Q: How does an antibody grip a surface where arginines, acidic side chains and hydrophobic patches lie close together? That is the problem this site on a YCII-related domain-containing protein poses for an Fv.

The target is: MTFLLVNTLRADASGDARTEFRDAHIAHVQRNVESGLVTSLSRLFDTDGTTLIGGHFLLDTDSAAAAQAFYEQDPYVREGIWESTLMAKAEIVTPGAPPPPAVS

The starting Fv is: VH: EVQLQQSGADLVKPGASVKLSCTASGFIFTKYYMHWVKQRPEQGLEWIGRINANNGETKYDPKFQGKATITTDTSSNTAYLQLSSLTSEDTAVYYCASSSILSLYGMEYWGQGTSVTVSS VL: DIQMTQSPASLSASVGETVTITCRASGNVDDDLAWYQQKQGKSPQLLVYSVSKLADGVPSRFSGSGSGTQYSLKINSLQPEDFGSYYCQHTLVVPWTFGGGTKLEIK

Computed backbone of the complex, before any changes:
Amino acid sequence: MTFLLVNTLRADASGDARTEFRDAHIAHVQRNVESGLVTSLSRLFDTDGTTLIGGHFLLDTDSAAAAQAFYEQDPYVREGIWESTLMAKAEIVTPGAPPPPAVS
Amino acid sequence: EVQLQQSGADLVKPGASVKLSCTASGFIFTKYYMHWVKQRPEQGLEWIGRINANNGETKYDPKFQGKATITTDTSSNTAYLQLSSLTSEDTAVYYCASSSILSLYGMEYWGQGTSVTVSS
Amino acid sequence: DIQMTQSPASLSASVGETVTITCRASGNVDDDLAWYQQKQGKSPQLLVYSVSKLADGVPSRFSGSGSGTQYSLKINSLQPEDFGSYYCQHTLVVPWTFGGGTKLEIK
Repeated sequence: MTFLLVNTLRADASGDARTEFRDAHIAHVQRNVESGLVTSLSRLFDTDGTTLIGGHFLLDTDSAAAAQAFYEQDPYVREGIWESTLMAKAEIVTPGAPPPPAVS
Repeated sequence: EVQLQQSGADLVKPGASVKLSCTASGFIFTKYYMHWVKQRPEQGLEWIGRINANNGETKYDPKFQGKATITTDTSSNTAYLQLSSLTSEDTAVYYCASSSILSLYGMEYWGQGTSVTVSS
Repeated sequence: DIQMTQSPASLSASVGETVTITCRASGNVDDDLAWYQQKQGKSPQLLVYSVSKLADGVPSRFSGSGSGTQYSLKINSLQPEDFGSYYCQHTLVVPWTFGGGTKLEIK
């Protein structure tokens, strides 16, 4: 099982506030990529693809405590740059070639 | 020490193709995007595109779609730029550059450039 | 795509002067903005990233500023080694377009 985080930027957090803590945020993410905790990440944009609105992480852990610690240790959380998060335990399903339509 | 070593200068005929190389050392190749940048004589820099050295995904400026093809060989830490259907507009110095996939700080390391001359 | 408009295209200044180069984006680039220095006959080098952060080894007389669509590079107390060309680039979304460049000549 995996934890999924979808973090939303505070509407007024662009510019100086995010930039000031970006190095520390990237260092936090990099440590957790190197440890194997973070297995996937994305920057999230609006539907026009032009405005950054958040970030996404997949965490390879069964531990809710480990997922919560990752979130709380993020400088963007401590500085209120992530306004909100969806945190969920997820089963990652990797679709193969579609089977013939016969059973479900 | 980080190095991006590019292939030597090339003189080519119109209509031909050329393949430039850029060999990286001093960093973990699969943690970087490899970019290619065009600079025509006495002109500015044009971003051509990039390849994710980890998974091979490419992105191009629309102006170079169909002109440029970027590939990698991870066993040799080498990125390639192939330019097709060459014209005089392709006469330029071509740089490779690398950026960390995670940081998005810009192009931290640059090759020495490869001069391509298309003689008509 | 986001276009970068850089000005001036060229300028001449004396050693010891302060100069400012500007870069305007056609859309918000959200501080994903870098500056490069290219000396005659050499490859470009990263000078500033994230608007205002100096790359390793870059002297403190260089400073970057701006937000949204408007950005500047300032060089205080210009030195002989500062002449060359300067380019801005956004790194928000592909394509990572460059500004048109500024050629700085020392008188």

A: It has to suit each group without offending its neighbours. Every structure, gain, loss and tie here is computed rather than measured. Numbering runs sequentially along each chain, not by an antibody scheme.

Q: Heavy-chain Leu102 rests against target Gln30 and Leu41. Light-chain Leu92 touches target Phe45, and its backbone hydrogen-bonds to Arg43. How does a mutant with heavy-chain Leu102Ser and light-chain Leu92Trp compare with the start?

A: Its predicted affinity falls far short, and no reliable complex emerges. Serine may give up hydrophobic contact, or tryptophan may crowd the site; the pairing hides which matters.

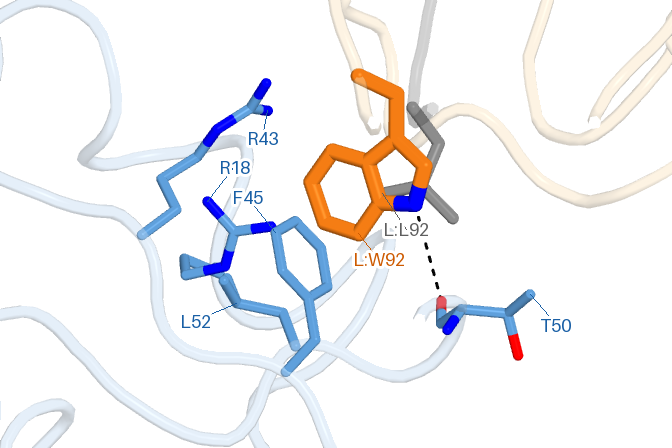
Light-chain Leu92Trp near target Arg43 and Phe45, with the old side chain gray, the new one orange and target residues blue. These views use one predicted model apiece and draw its polar contacts as dashes; the description keeps to bonds found in a majority of the models.

Q: In the light chain, Asp31 contacts target Gly15 and Thr19, Asp32 forms salt bridges with target Arg22 and Arg43, Tyr49 grazes target Asp23, and Val93 meets target Phe45. Is binding gained or reduced with Asp31Gly, Asp32Ser, Tyr49Thr and Val93Ser together?

A: Greatly reduced, in the prediction, with no dependable placement. Losing the salt bridges is a plausible cause, though any of the replacements could contribute.

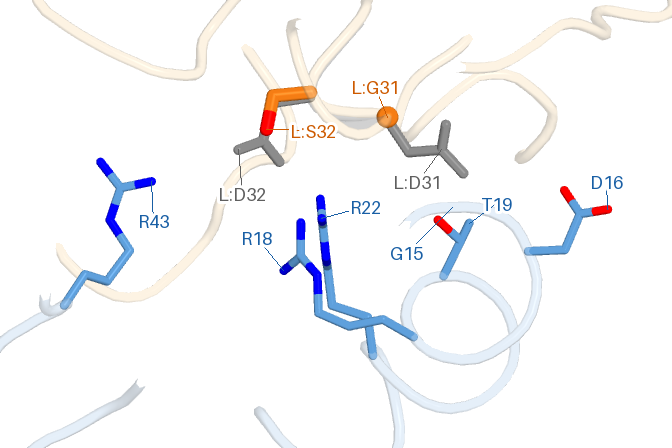
Light-chain Asp31Gly and Asp32Ser, laid onto the earlier pose, near target Thr19, Arg22 and Arg43.

Q: Verdict on light-chain Asp32Trp alone, at that salt-bridging position in CDR-L1?

A: Strongly detrimental to predicted binding, and the complex is uncertain. A bulky, neutral indole probably cannot stand in for a small carboxylate among arginines. The starting design stays.

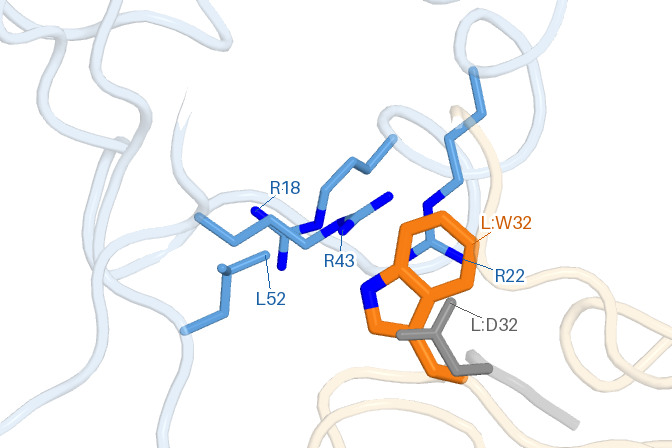
Light-chain Asp32Trp beside target Arg18, Arg22 and Arg43.

Q: Light-chain Asp30 hydrogen-bonds to target Arg18 through its backbone. How does Asp30Gln compare?

A: It is predicted to outperform the start and becomes the best design so far. Glutamine keeps that bond, lies against target Thr51 and Leu52, and hydrogen-bonds to the Leu52 backbone. Its longer, neutral side chain apparently reaches a loop that aspartate misses. Meanwhile, target Arg22 trades a hydrogen bond with light-chain Ser50 for one with the heavy-chain Ser103 backbone.

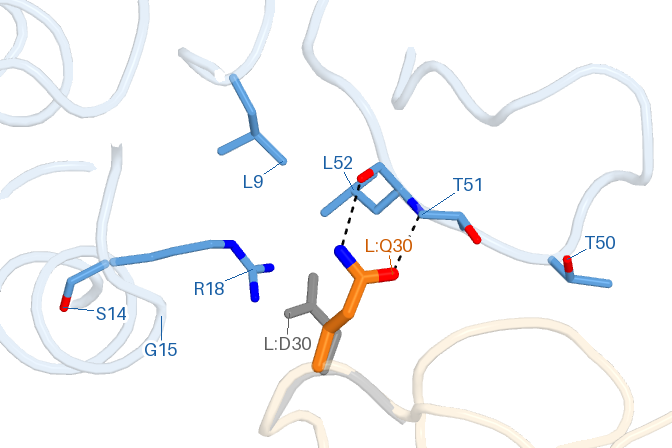
Light-chain Asp30Gln with target Arg18, Thr51 and Leu52.

Q: Light-chain Tyr49, in the framework, only brushes target Asp23. Is binding gained or reduced with Tyr49Arg?

A: Gained, as modelled, and the replacement is kept. Arginine makes a salt bridge with Asp23, so complementary charge likely turns a marginal contact into a useful one.

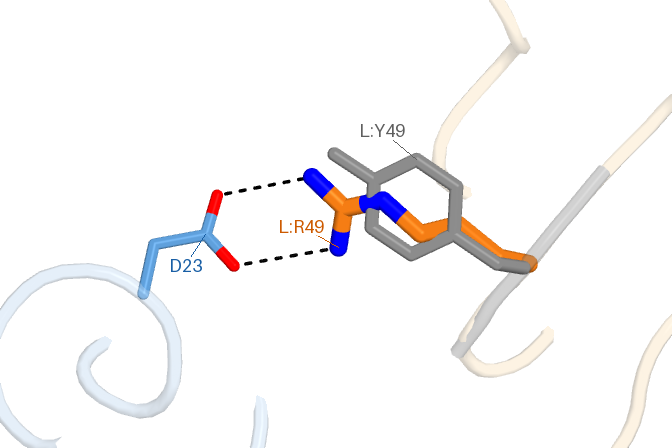
Light-chain Tyr49Arg beside target Asp23.

Q: Light-chain Asp32 now pairs with target Arg18 as well as Arg22 and Arg43. Verdict on Asp32Trp in this setting?

A: Highly detrimental to computed binding, again without a trustworthy complex. The gains nearby do not seem to make this carboxylate dispensable.

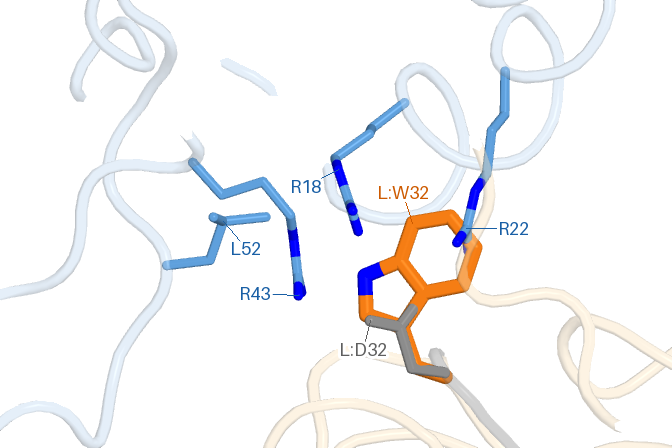
Light-chain Asp32Trp, superposed on the earlier pose, with target Arg18, Arg22 and Arg43.

Q: In CDR-H3, heavy-chain Ser100 has no lasting contact, while Leu102 touches target Gln30 and Leu41. How does Ser100Asp with Leu102Ile compare with the best design so far?

A: It comes out ahead in predicted affinity, and both carry forward. Aspartate hydrogen-bonds to target Gln30, and isoleucine settles against target Ile26, Val29, Gln30 and Val33. Heavy-chain Tyr105 also gains contact with target Ile26. The beta-branched shape may fit this helix face better, but neither replacement can take sole credit.

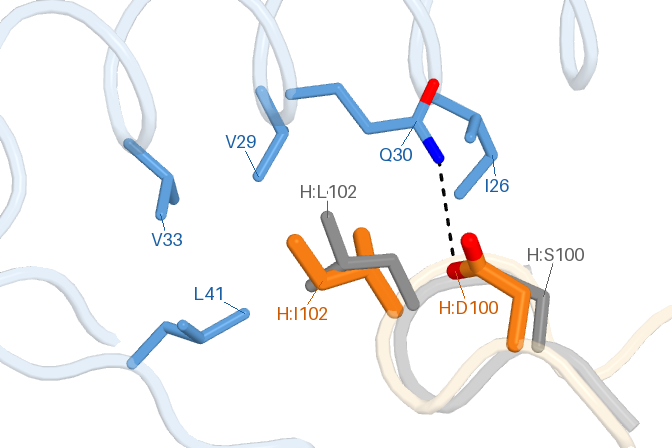
Heavy-chain Ser100Asp and Leu102Ile with target Ile26, Val29, Gln30 and Val33.

Q: In CDR-L2, light-chain Ser50 skims target Thr19 and Arg22, and Ala55 holds no contact. Is binding gained or reduced with Ser50Glu plus Ala55Val?

A: Neither; predicted binding is about unchanged, and the pair is set aside. Glutamate bridges to target Arg22 but sits near the like charge of Asp23. Light-chain Lys53 gains bonds to target Thr19 and Asp23, while light-chain Asp32 and heavy-chain Tyr105 lose target Arg22. These exchanges may cancel.

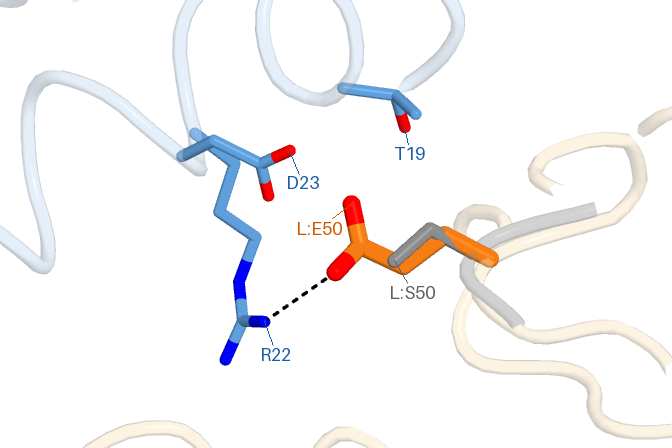
Light-chain Ser50Glu near target Thr19, Arg22 and Asp23.

Q: Light-chain Gln30 engages target Arg18, Thr51 and Leu52, and light-chain Leu92 engages target Arg43 and Phe45. Verdict on Gln30Arg with Leu92Pro?

A: Detrimental, by prediction. Arginine loses the contacts with target Leu52. Proline still touches Phe45 but loses the backbone bond to Arg43, which also parts from light-chain Asp32, and heavy-chain Asp100 releases target Gln30. These losses probably outweigh new contacts elsewhere with target Arg43 and Thr50.

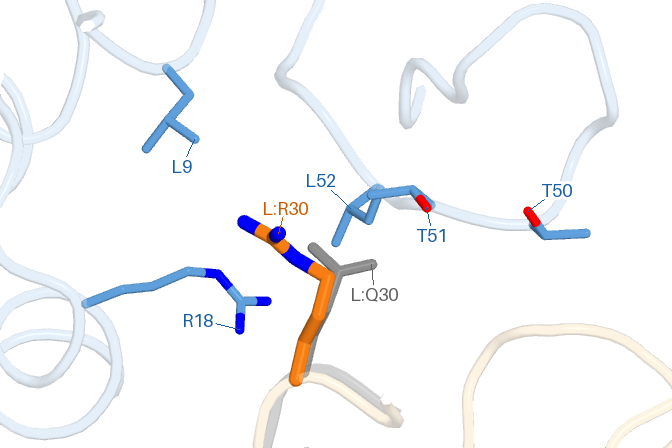
Light-chain Gln30Arg with target Arg18, Thr51 and Leu52.

Q: Light-chain Thr91, in CDR-L3, scarcely reaches target Arg43. How does Thr91Ser compare?

A: It closely matches the best design so far in modelled affinity and is not retained. Serine is equally peripheral, so the missing methyl seems to matter little, although light-chain Asp31 gains packing against target Thr19.

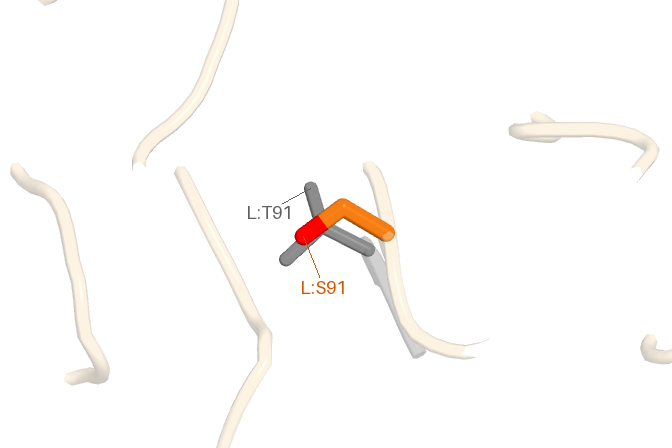
Light-chain Thr91Ser, with no target residue close enough to draw.

Q: Heavy-chain Ile102 lies along the target helix, and the heavy-chain Ser103 backbone bonds to target Arg22. Light-chain Asp32 holds the arginine cluster, and light-chain Leu92 meets target Arg43 and Phe45. Is binding gained or reduced with heavy-chain Ile102Leu and Ser103Leu plus light-chain Asp32Trp and Leu92Lys?

A: Sharply reduced, as computed, with no credible arrangement to inspect. Asp32Trp could suffice, given its effect alone, so this says little about the others.

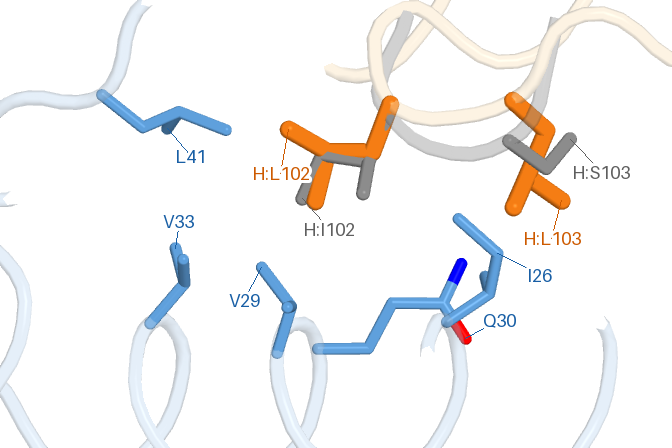
Heavy-chain Ile102Leu and Ser103Leu, placed on the earlier pose, near target Ile26, Val29, Gln30 and Val33.

Q: Heavy-chain Asn54 and light-chain Ala55 lack steady contacts, light-chain Ser50 grazes target Thr19 and Arg22, and light-chain Val93 touches target Phe45. Verdict on heavy-chain Asn54Gly with light-chain Ser50Glu, Ala55Val and Val93His?

A: Beneficial for predicted binding, and all four are kept. Histidine spans target Phe45 and Thr50. Glutamate touches target Thr19 and bridges to Arg22, still near Asp23, while the new glycine and valine make no steady contact. Light-chain Gln30, Asp31 and Lys53 gain hydrogen bonds to the target backbone, though Asp31 loses its bond to target Thr19 and heavy-chain Tyr105 loses packing.

Since Ser50Glu with Ala55Val is neutral, the gain presumably involves Val93His, Asn54Gly or their interplay with that pair.

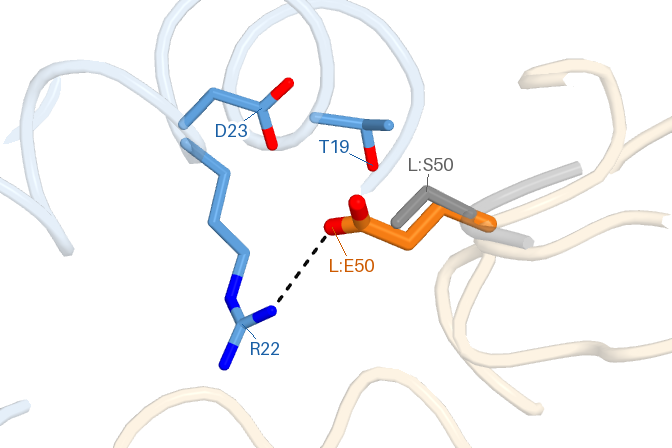
Light-chain Ser50Glu alongside target Thr19, Arg22 and Asp23.

Q: In the light chain, Gln30 now bonds to target Ser14, Arg18 and Leu52, Arg49 pairs with target Asp23, Glu50 pairs with target Arg22, and Leu92 meets target Arg43 and Phe45. How does a mutant with Gln30Arg, Arg49Tyr, Glu50Phe and Leu92Ile compare?

A: Its expected affinity falls far below that of the best design so far. The new arginine loses the bonds to target Ser14 and Leu52 and approaches positively charged Arg18. Tyrosine and phenylalanine forfeit the salt bridges. Phenylalanine does lie against target Arg22 and Ile26, and isoleucine adds Leu52, but such packing apparently cannot repay the polar losses.

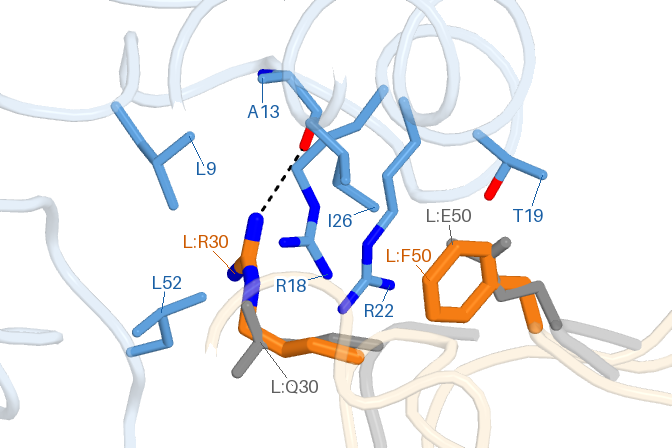
Light-chain Gln30Arg and Glu50Phe with target Arg18, Arg22, Ile26 and Leu52.

Q: Heavy-chain Lys31, in CDR-H1, forms a salt bridge with target Glu34. Is binding gained or reduced with Lys31Ser?

A: Neither; the prediction is about the same, and lysine stays. Serine has no stable contact. Perhaps the bridge earns little more than it costs to draw its charges away from water.

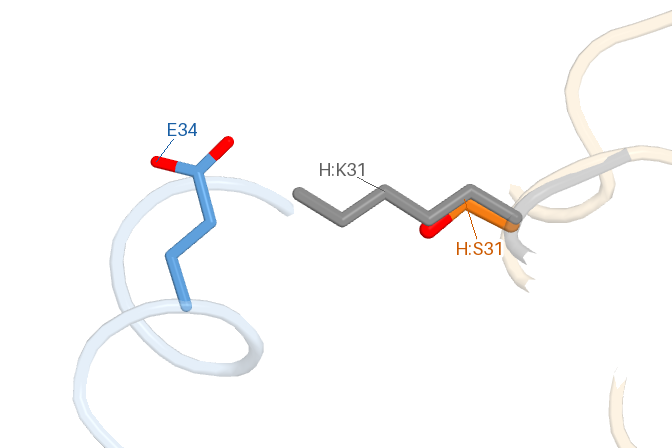
Heavy-chain Lys31Ser near target Glu34.

Q: Light-chain Leu92 still rests on target Phe45, its backbone bonded to Arg43. Verdict on Leu92Lys alone?

A: Detrimental to modelled binding. Lysine keeps the backbone bond and adds one to the backbone of target Thr50, but it leaves Phe45, and light-chain Gln30 loses its bond to target Ser14. A charged chain probably suits this aromatic patch less well than leucine.

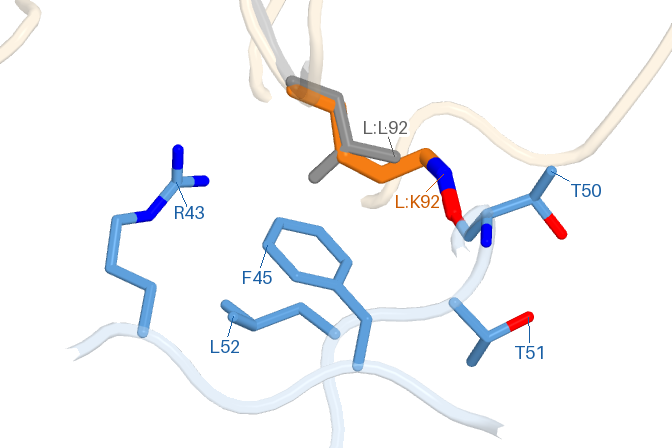
Light-chain Leu92Lys with target Arg43, Phe45 and Thr50.

Q: Which design is best overall?

A: The one carrying heavy-chain Asn54Gly, Ser100Asp and Leu102Ile with light-chain Asp30Gln, Tyr49Arg, Ser50Glu, Ala55Val and Val93His. It is predicted to bind far better than the start, with a confidently modelled interface.

Its sequence is: VH: EVQLQQSGADLVKPGASVKLSCTASGFIFTKYYMHWVKQRPEQGLEWIGRINAGNGETKYDPKFQGKATITTDTSSNTAYLQLSSLTSEDTAVYYCASSDIISLYGMEYWGQGTSVTVSS VL: DIQMTQSPASLSASVGETVTITCRASGNVQDDLAWYQQKQGKSPQLLVREVSKLVDGVPSRFSGSGSGTQYSLKINSLQPEDFGSYYCQHTLHVPWTFGGGTKLEIK

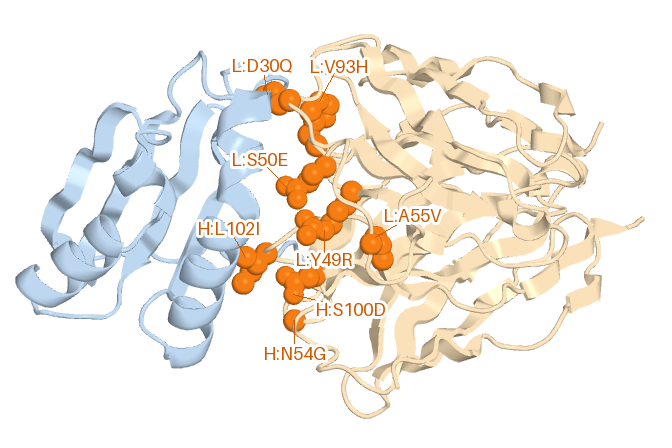
The whole final complex, with the target pale blue, the binder pale orange and side chains that differ from the start as orange spheres.

Q: What does this target want from a binder?

A: In the light chain, the predictions favor a small carboxylate at position 32 facing target Arg18 and Arg43, a positive side chain at 49 for target Asp23, and a long neutral amide at 30 to reach the target backbone. They also favor leucine at light-chain 92 against target Phe45. Isoleucine at heavy-chain 102 on the hydrophobic helix face and histidine at light-chain 93 are supported only in combinations.

They argue against tryptophan at light-chain 32 and lysine at 92 and, less directly, against arginine at 30 or trading the central salt bridges for aromatic packing. Charge pairing appears to count most around the target's arginine cluster and Asp23, and little at Glu34.